# Reading an Antibody Interface, One Mutation at a Time

Our target is the IIB component of a cellobiose-specific PTS system from Entomoplasmatales, part of a bacterial sugar-uptake machinery; the sequence may be one domain of it: MKKILLCCSAGFSTSVLVEKMYNWFDDNDIDVRLEAVPLAQVKSIVTEWDMVLIAPQMAYAINEIKALTDKPVAAIPAAIYQNGSGKEVAELAMSLYK

The binder is an antibody Fv, with a heavy chain (HC) and a light chain (LC). The starting design reads: VH: EVQLEQSGAELMKPGASVKISCKATGYPFILRSSEWIKQRPGHSLEWIGEIYVKDGDTYYNEKVKGKVTFTADASSNTAYMQLSSLTSEDSAVYYCARWYRSNLYWGQGTTLTVSS VL: DIELTQSPATLSVTPGDSVSLSCRASQSVYMNLHWYQQKSHESPRLLIKYAPLRASGIPSRFSGSGSGTDFTLSINSVETEDFGVYFCQQNLGIKSTFGGGTKLDIK

The two are predicted to dock like this:
């Protein structure tokens, strides 16, 4: 099971993104645990996760998070984040697995 | 159309064991994980645990340690929960539930009555 | 364990009233909070997922709000079919927990 941490702001758009990502993973038969959390919580739990995706508004923290884990850490491109594209964000996540 | 069908009600004696089944049917539902929830009469819902059907990974509430065993048969799209060493405290309705496309689907419940 | 405390335990209303039900988590669950309706002799039904998102087929009179530790389920203009028990659930991490429920009764 793949464990993906999503660092983004709380709100309706975050809930929609999480829903759309789960739909894409289900449609592609990929078992995941996806959790959206605030930046402060990422720092305390990141070692338990397989990767971190960061909303573009929080990309300033990317190097700090990278220092805490040897797992992939990536900022979500603003274009796909703005569109709320669960497919494109999920595809980004899958491209980071090696 | 997506449906979780649980096995029927059980009347058991203390000390016995019981196995409750949960079969997923309906297109395009594919069993990927199964959660199990207990509800005693007049009480809230209690999460028992979870099984991931493909790899057999299981996670249990510590309150049920040694009481409950999850299994699954991917070919029949069926999850199972076995309860052992039954006591009157195990009398409850037991639900299976499954996340699919960010929705949680519920079985109809299986009533277990443990009585001497 | 993350405890969820629901209040009030019972709420008596007349159809047409608007109500708010509270769920408080013992520690932050961020947006990982869901709401269920359970009518007598029925399985629970998902109403709200990930704090504000209505599940498929749920009427717009149901809405959710909150994040972190404080969450609210709102029902605008309660209908007679809405009477029952409402539960919140958190699933941050592996272990999931449910609140104690709020019973919505006819006055």
């Amino acid at each position: 099971m793949k464990k993906i941490l999503l660092c983004c702001s709380a709100g309706f758009s975050t809930s929609v993104l999480v829903e759309k990502m789960y739909n894409w993973f289900d449609d592609n038969d990929i078992d995941v645990r996806l959790e959206a959390v605030p930046l402060a919580q990422v720092k305390s739990i990141v070692t338990e996760w397989d990767m971190v995706l960061i909303a573009p508004q929080m990309a300033y923290a990317i190097n700090e998070i990278k220092a805490l884990t040897d797992k992939p850490v990536a900022a979500i491109p603003a274009a796909i984040y703005q569109n709320g594209s669960g497919k494109e964000v999920a595809e980004l996540a899958m491209s980071l697995y090696k | 159309e997506v449906q979780l069908e649980q096995s029927g009600a059980e009347l058991m004696k203390p000390g016995a064991s019981v196995k409750i089944s949960c079969k997923a049917t309906g297109y395009p539902f594919i069993l990927r994980s199964s959660e199990w929830i207990k509800q005693r009469p007049g009480h809230s819902l209690e999460w028992i645990g979870e099984i991931y059907v493909k790899d057999g990974d299981t996670y249990y509430n510590e309150k049920v340690k040694g009481k409950v065993t999850f299994t699954a048969d991917a070919s029949s799209n069926t999850a199972y929960m076995q309860l052992s060493s039954l006591t009157s405290e195990d009398s409850a309705v037991y639900y299976c539930a499954r996340w699919y496309r960010s929705n949680l689907y519920w079985g109809q419940g299986t009533t277990l009555t443990v009585s001497s | 364990d993350i405890e969820l405390t629901q209040s009030p335990a019972t709420l008596s209303v007349t159809p047409g009233d608007s109500v708010s039900l509270s769920c408080r988590a013992s520690q932050s669950v961020y947006m990982n909070l869901h709401w269920y309706q359970q009518k007598s002799h029925e399985s629970p039904r998902l109403l709200i997922k990930y704090a504000p998102l209505r599940a498929s087929g749920i009427p717009s009179r149901f809405s959710g709000s909150g994040s972190g530790t404080d969450f609210t389920l709102s029902i605008n203009s309660v209908e007679t079919e809405d009477f029952g028990v409402y539960f919140c659930q958190q699933n941050l991490g592996i272990k999931s927990t449910f609140g104690g429920g709020t019973k919505l009764d006819i006055k």

I number residues sequentially along each chain, so these are not standard antibody numbers. Please keep in mind that the structures are computed, and every change in binding is a prediction, not a measurement.

Let's look at the site. The target offers an acidic patch, D26, D27, D29 and D31, which faces the heavy chain. R32 on HC forms salt bridges with D26, D29 and D31, and R101 on HC forms one with D27. The light chain covers the loop around C8 to G11 and the helix that follows, with Y30, M31, Y50, P52 and L53. Near the target's R33 and E35 sit G93 and I94 of the third light-chain loop. HC Y52 reaches M1 and R33.

Each variant starts from the current lead, the best design so far by prediction.

## 1. HC R32N/HC R101Y/LC M31G

For the HC R32N/HC R101Y/LC M31G variant, the predicted strength of binding shrinks greatly, so the starting design stays the lead. Before the change, both arginines pair with target aspartates, and LC M31 packs against A10 and G11. The variant's modelled pose is too uncertain to read new contacts from. A likely factor is the loss of two positive charges facing an acidic patch, but three mutations arrive together, so none can be singled out.

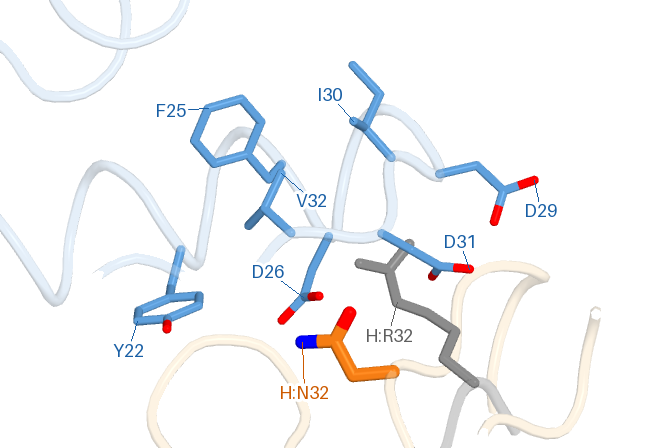
HC R32N, with the old side chain in gray, the new one in orange and target residues including D26, D29 and D31 in blue. The close-ups each come from a single predicted structure, whose polar contacts are dashed; the text goes by what most predictions agree on, which may be fewer bonds.

## 2. LC G93N

The predicted verdict on LC G93N is much improved binding, and this variant becomes the current lead. G93 has no side chain, and its backbone hydrogen-bonds to the target's R33 and E35. N93 keeps the backbone bond to E35, packs against I45, and adds hydrogen bonds to E48 and W49. Nearby, the backbone of LC N91 now bonds to R33. The gain probably comes from a polar side chain reaching partners that glycine cannot.

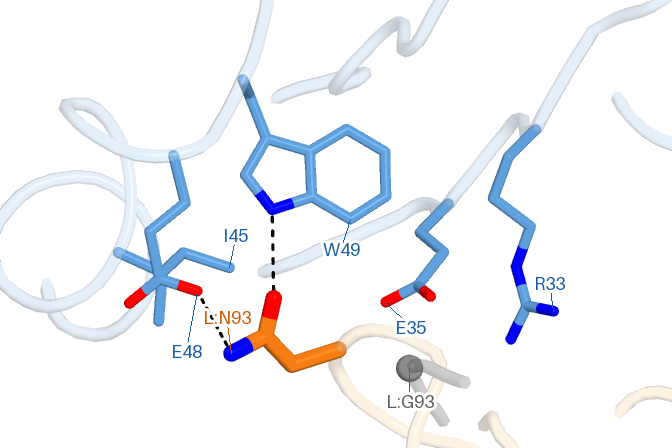
LC G93N, shown with target residues R33, E35, I45, E48 and W49.

## 3. HC Y59R/HC S102H/LC Y50W

Computationally, the binder carrying HC Y59R/HC S102H/LC Y50W compares very unfavorably with the current lead, which we keep. HC Y59 packs against M1; R59 instead sits near the target's K3, positive beside positive. HC S102 hydrogen-bonds to N23 and touches E19, while H102 keeps only E19. LC Y50 packs against S15, V18 and Y22, while W50 packs only against V18, though its backbone bond to S15 survives. Charge repulsion at K3 may contribute, but the three effects can't be separated.

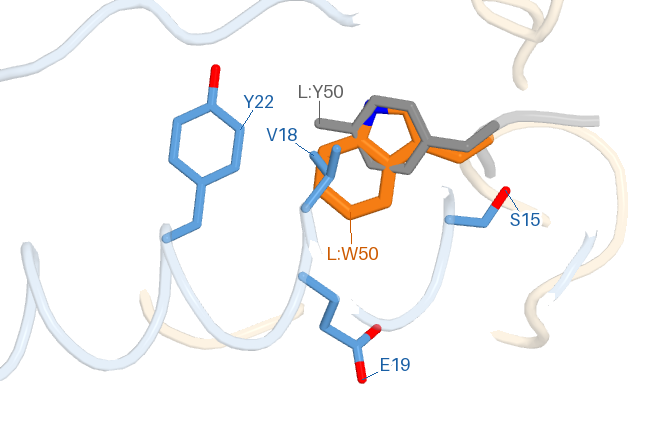
LC Y50W, shown with target residues S15, V18, E19 and Y22.

## 4. HC D55V

For the HC D55V variant, the predicted strength of binding shrinks, and the lead is unchanged. D55 lies in the second heavy-chain loop, where its side chain hydrogen-bonds to the backbone of M1 and also packs against that residue. V55 still packs there, but valine's side chain cannot hydrogen-bond. Losing that polar contact is the plausible reason, since the greasy contact alone does not make up for it in the prediction.

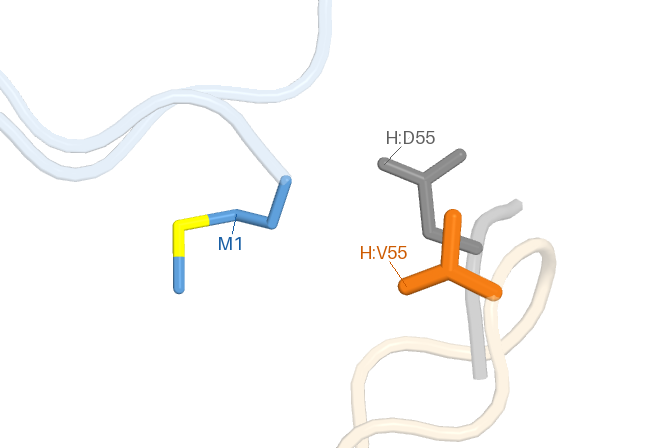
HC D55V, shown with target residue M1.

## 5. HC Y52W/LC M31I

The predicted verdict on HC Y52W/LC M31I is improved binding, and the pair goes forward as the new lead. HC Y52 packs against M1; W52 covers M1 and also reaches D31. LC M31 touches A10, T14 and S15, while I31 touches T14, S15 and A36. Next door, LC Y30 gains a hydrogen bond to the backbone of S9, though LC N93 loses its bond to E48. Tryptophan's larger surface may help, but the two mutations come as a pair and share the credit.

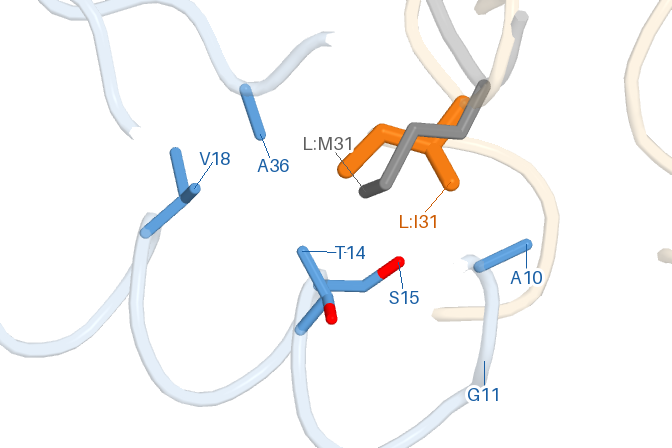
LC M31I, shown with target residues including A10, T14, S15 and A36.

## 6. HC R32G

Computationally, the binder carrying HC R32G compares very unfavorably with the current lead, and it is set aside. In the lead, R32 makes salt bridges with D26 and D31 and packs against D29 and D31. G32 retains only a backbone hydrogen bond to D31. Here the mutation stands alone, so the predicted loss can be tied to this position: glycine brings neither charge nor side chain to the aspartates.

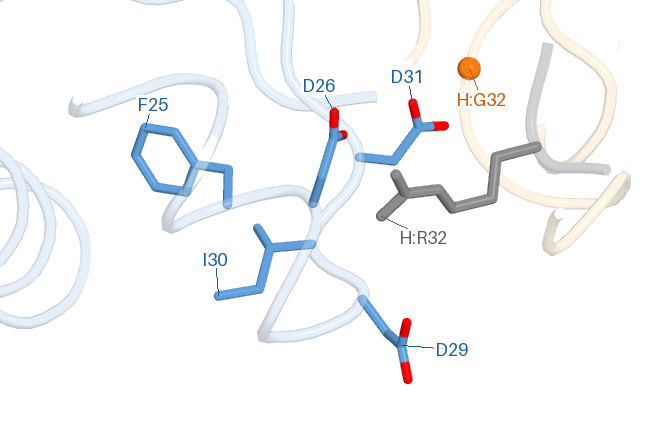
HC R32G, shown with target residues including D26, D29 and D31.

## 7. HC Y59S/LC I31R

For the HC Y59S/LC I31R variant, the predicted strength of binding shrinks greatly, and the lead stays put. HC Y59 packs against M1, whereas S59 has no steady contact with the target. LC I31 packs against T14, S15 and A36, whereas R31 turns up against G11 alone. LC N93 regains its bond to E48, while LC Y30 loses one to the backbone of C8. The likely problem is less packing on both chains, with the share of each left open.

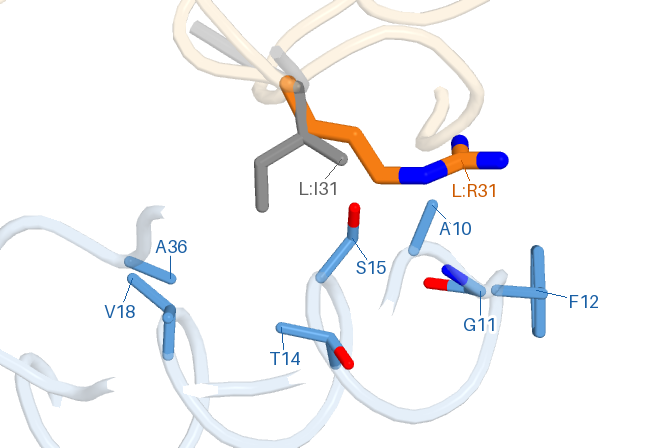
LC I31R, shown with target residues including G11, T14, S15 and A36.

## 8. LC I94F

The predicted verdict on LC I94F is essentially unchanged binding, so the lead stays as it is. In the lead, I94 offers a backbone hydrogen bond to E35. F94 gives that up and packs against M1, K3, R33 and W49. Perhaps the broad aromatic contact and the lost hydrogen bond roughly offset each other.

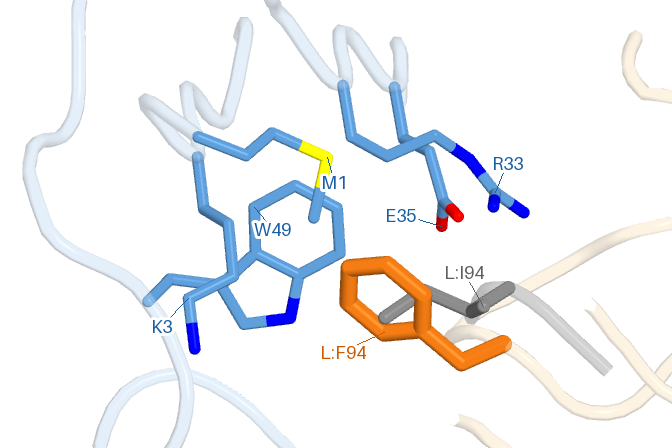
LC I94F, shown with target residues M1, K3, R33, E35 and W49.

## 9. HC R32G/HC W52Y/HC R101L

Computationally, the binder carrying HC R32G/HC W52Y/HC R101L falls far short of the current lead, and we do not adopt it. G32 again swaps its salt bridges for a backbone bond to D31. Y52 keeps M1 but loses D31. L101 keeps the backbone bond to D26 and packs there, but the salt bridge with D27 and the contact with N23 are gone. Removing two positive charges from an acidic surface is a likely cause, though the mutations are not tested separately here.

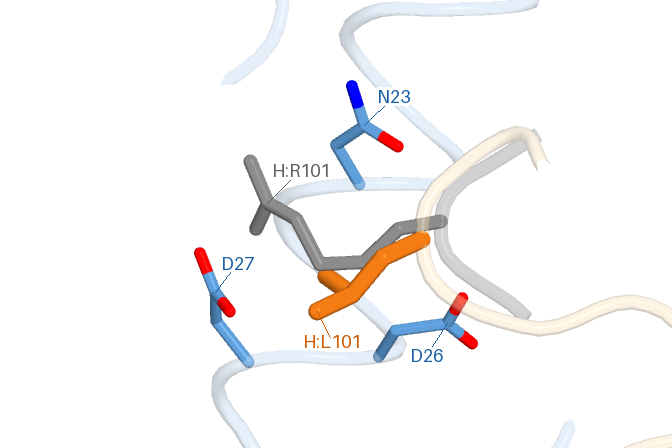
HC R101L, shown with target residues N23, D26 and D27.

## 10. LC N91H/LC L92T/LC I94F

For the LC N91H/LC L92T/LC I94F variant, the predicted strength of binding grows, and all three mutations enter the new lead. H91 keeps the backbone hydrogen bond to R33 and now packs against it too. L92 has only marginal contact with the target, while T92 packs against E35. F94 packs against K3, R33, E48 and W49. On the heavy chain, Y59 gains a hydrogen bond to K3. Wider contact across this loop may explain the gain; since F94 alone is predicted to be neutral, the benefit seems to lie in the other two or in the combination.

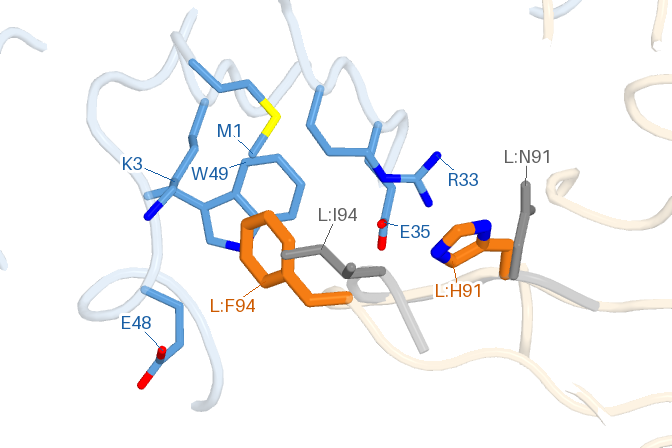
LC I94F and LC N91H, shown with target residues including K3, R33, E48 and W49.

## 11. HC L31H

The predicted verdict on HC L31H is about equal binding, and the lead is retained. L31 has no steady contact with the target. H31 hydrogen-bonds to D26 and packs against D26 and D31. Meanwhile its neighbor R32 shifts, losing its contacts with D29 and picking up Y22 and D26. The new contacts may simply be paid for by those R32 gives up.

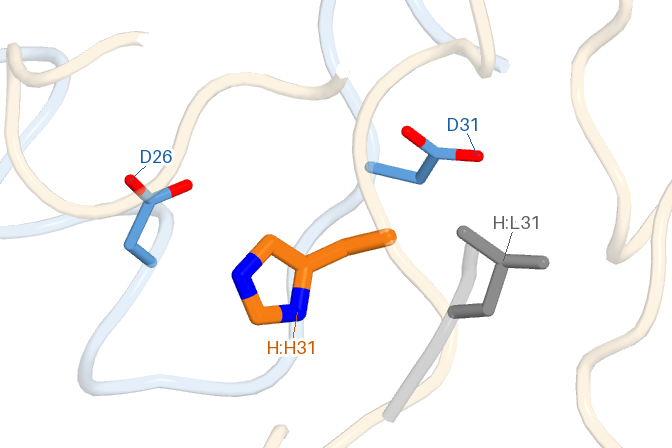
HC L31H, shown with target residues D26 and D31.

## 12. HC P28N/HC Y100L

Computationally, the binder carrying HC P28N/HC Y100L performs comparably to the current lead, which remains in place. Neither P28 nor N28 holds a steady contact with the target. Y100 packs against D26, and so does L100. R32 loses its contacts with D29, while W52 gains packing against R33. The preserved contact at D26 fits a neutral prediction, and suggests that the aromatic ring is not essential there.

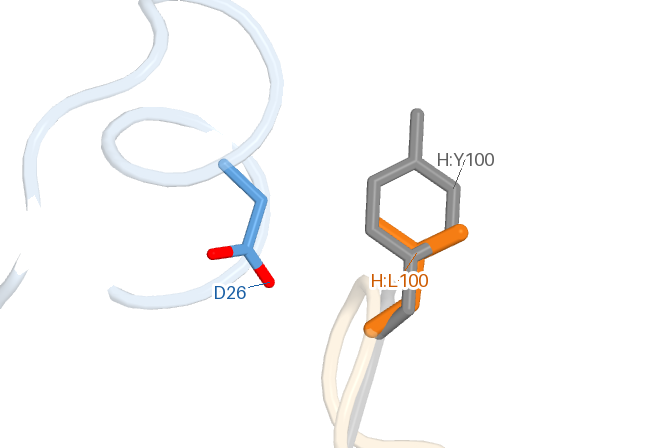
HC Y100L, shown with target residue D26.

## 13. HC R101N/LC Y50H

For the HC R101N/LC Y50H variant, the predicted strength of binding shrinks, and the lead holds. HC R101 packs against N23, forms a salt bridge with D27 and offers a backbone bond to D26; N101 keeps only the last. LC H50 preserves the backbone bond to S15 and the packing on V18 and Y22, but not the packing on S15. Asparagine's missing charge is a reasonable suspect, though the change at LC 50 may also contribute.

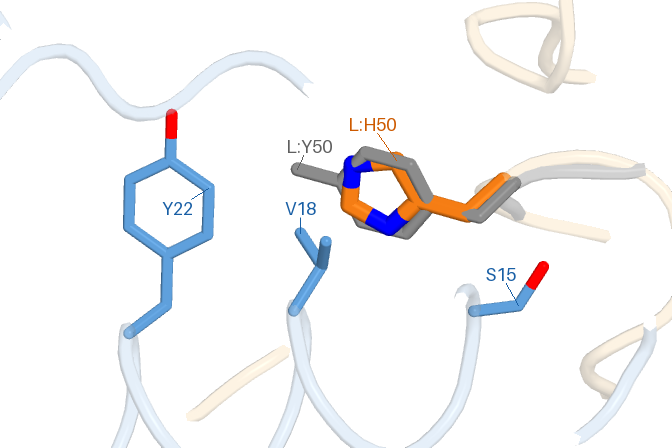
LC Y50H, shown with target residues S15, V18 and Y22.

## 14. HC R32Y

The predicted verdict on HC R32Y is reduced binding, so R32 stays in the lead. R32 packs against D29 and D31 and makes salt bridges with both. Y32 hydrogen-bonds to D26 and packs against D31. Even with several new contacts nearby, including W52 on V32, the prediction falls. Tyrosine can fill space and hydrogen-bond, but it lacks the positive charge, which is the likely shortfall.

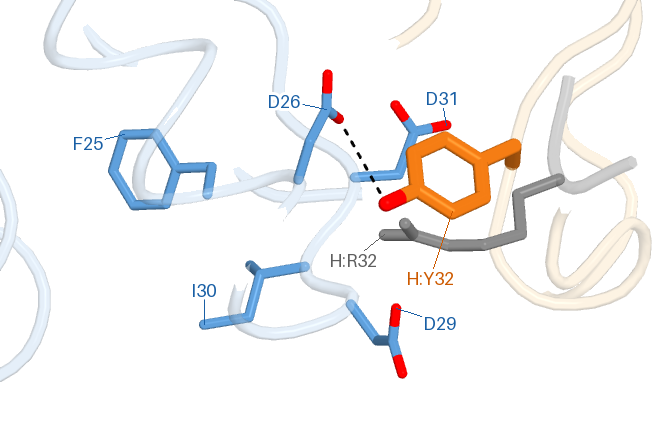
HC R32Y, shown with target residues including D26, D29 and D31.

## 15. HC L31H/HC D57E

Computationally, the binder carrying HC L31H/HC D57E matches the current lead, with no clear difference, so neither mutation is adopted. H31 hydrogen-bonds to D26 and D29. D57 hardly contacts M1, while E57 packs against it and forms a salt bridge with K3. Against that, R32 again loses D29, and HC D55 now lies near D31, negative beside negative. These opposing changes may cancel out.

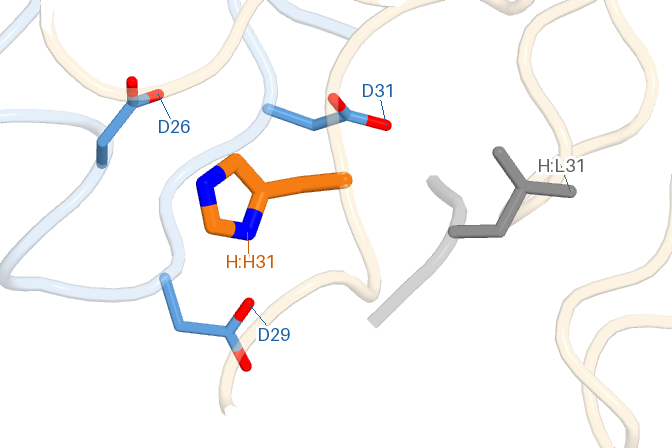
HC L31H, shown with target residues D26, D29 and D31.

## The final design

The overall best is the variant carrying LC N91H/LC L92T/LC I94F, built on LC G93N and HC Y52W/LC M31I. It is predicted to bind far better than the start; whether it binds in reality is unknown. Its sequence is: VH: EVQLEQSGAELMKPGASVKISCKATGYPFILRSSEWIKQRPGHSLEWIGEIWVKDGDTYYNEKVKGKVTFTADASSNTAYMQLSSLTSEDSAVYYCARWYRSNLYWGQGTTLTVSS VL: DIELTQSPATLSVTPGDSVSLSCRASQSVYINLHWYQQKSHESPRLLIKYAPLRASGIPSRFSGSGSGTDFTLSINSVETEDFGVYFCQQHTNFKSTFGGGTKLDIK

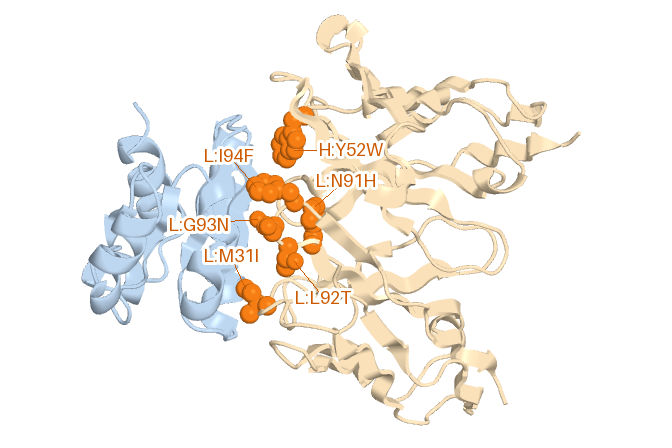
The whole final complex, with the target in pale blue, the binder in pale orange and the side chains that differ from the start as orange spheres.

## What this target wants from a binder

The predictions favor positive charge against the acidic patch. At HC 32, arginine is the clearest case: glycine and tyrosine each lose on their own. HC R101 looks similar, but its replacements were always tested alongside other mutations.

Around M1, the predictions favor keeping HC D55 for its hydrogen bond, and an aromatic residue at HC 52, with tryptophan the current choice. HC Y59 seems worth keeping too; arginine and serine both appear in losing combinations, so that advice is tentative.

On the light chain, asparagine at 93 is the best-supported single gain. Position 94 accepts isoleucine or phenylalanine, and H91 and T92 are supported only as part of a group. At LC 31, a mid-sized greasy side chain suits the site, while glycine and arginine appear only in losing combinations. Tyrosine at LC 50 is the cautious choice, for the same reason.

HC 31 looks permissive, at least for histidine, and HC 100 seems to tolerate leucine. What to avoid, then, is giving up charge at the aspartates, placing positive charge beside K3, or trading a hydrogen bond at M1 for grease alone.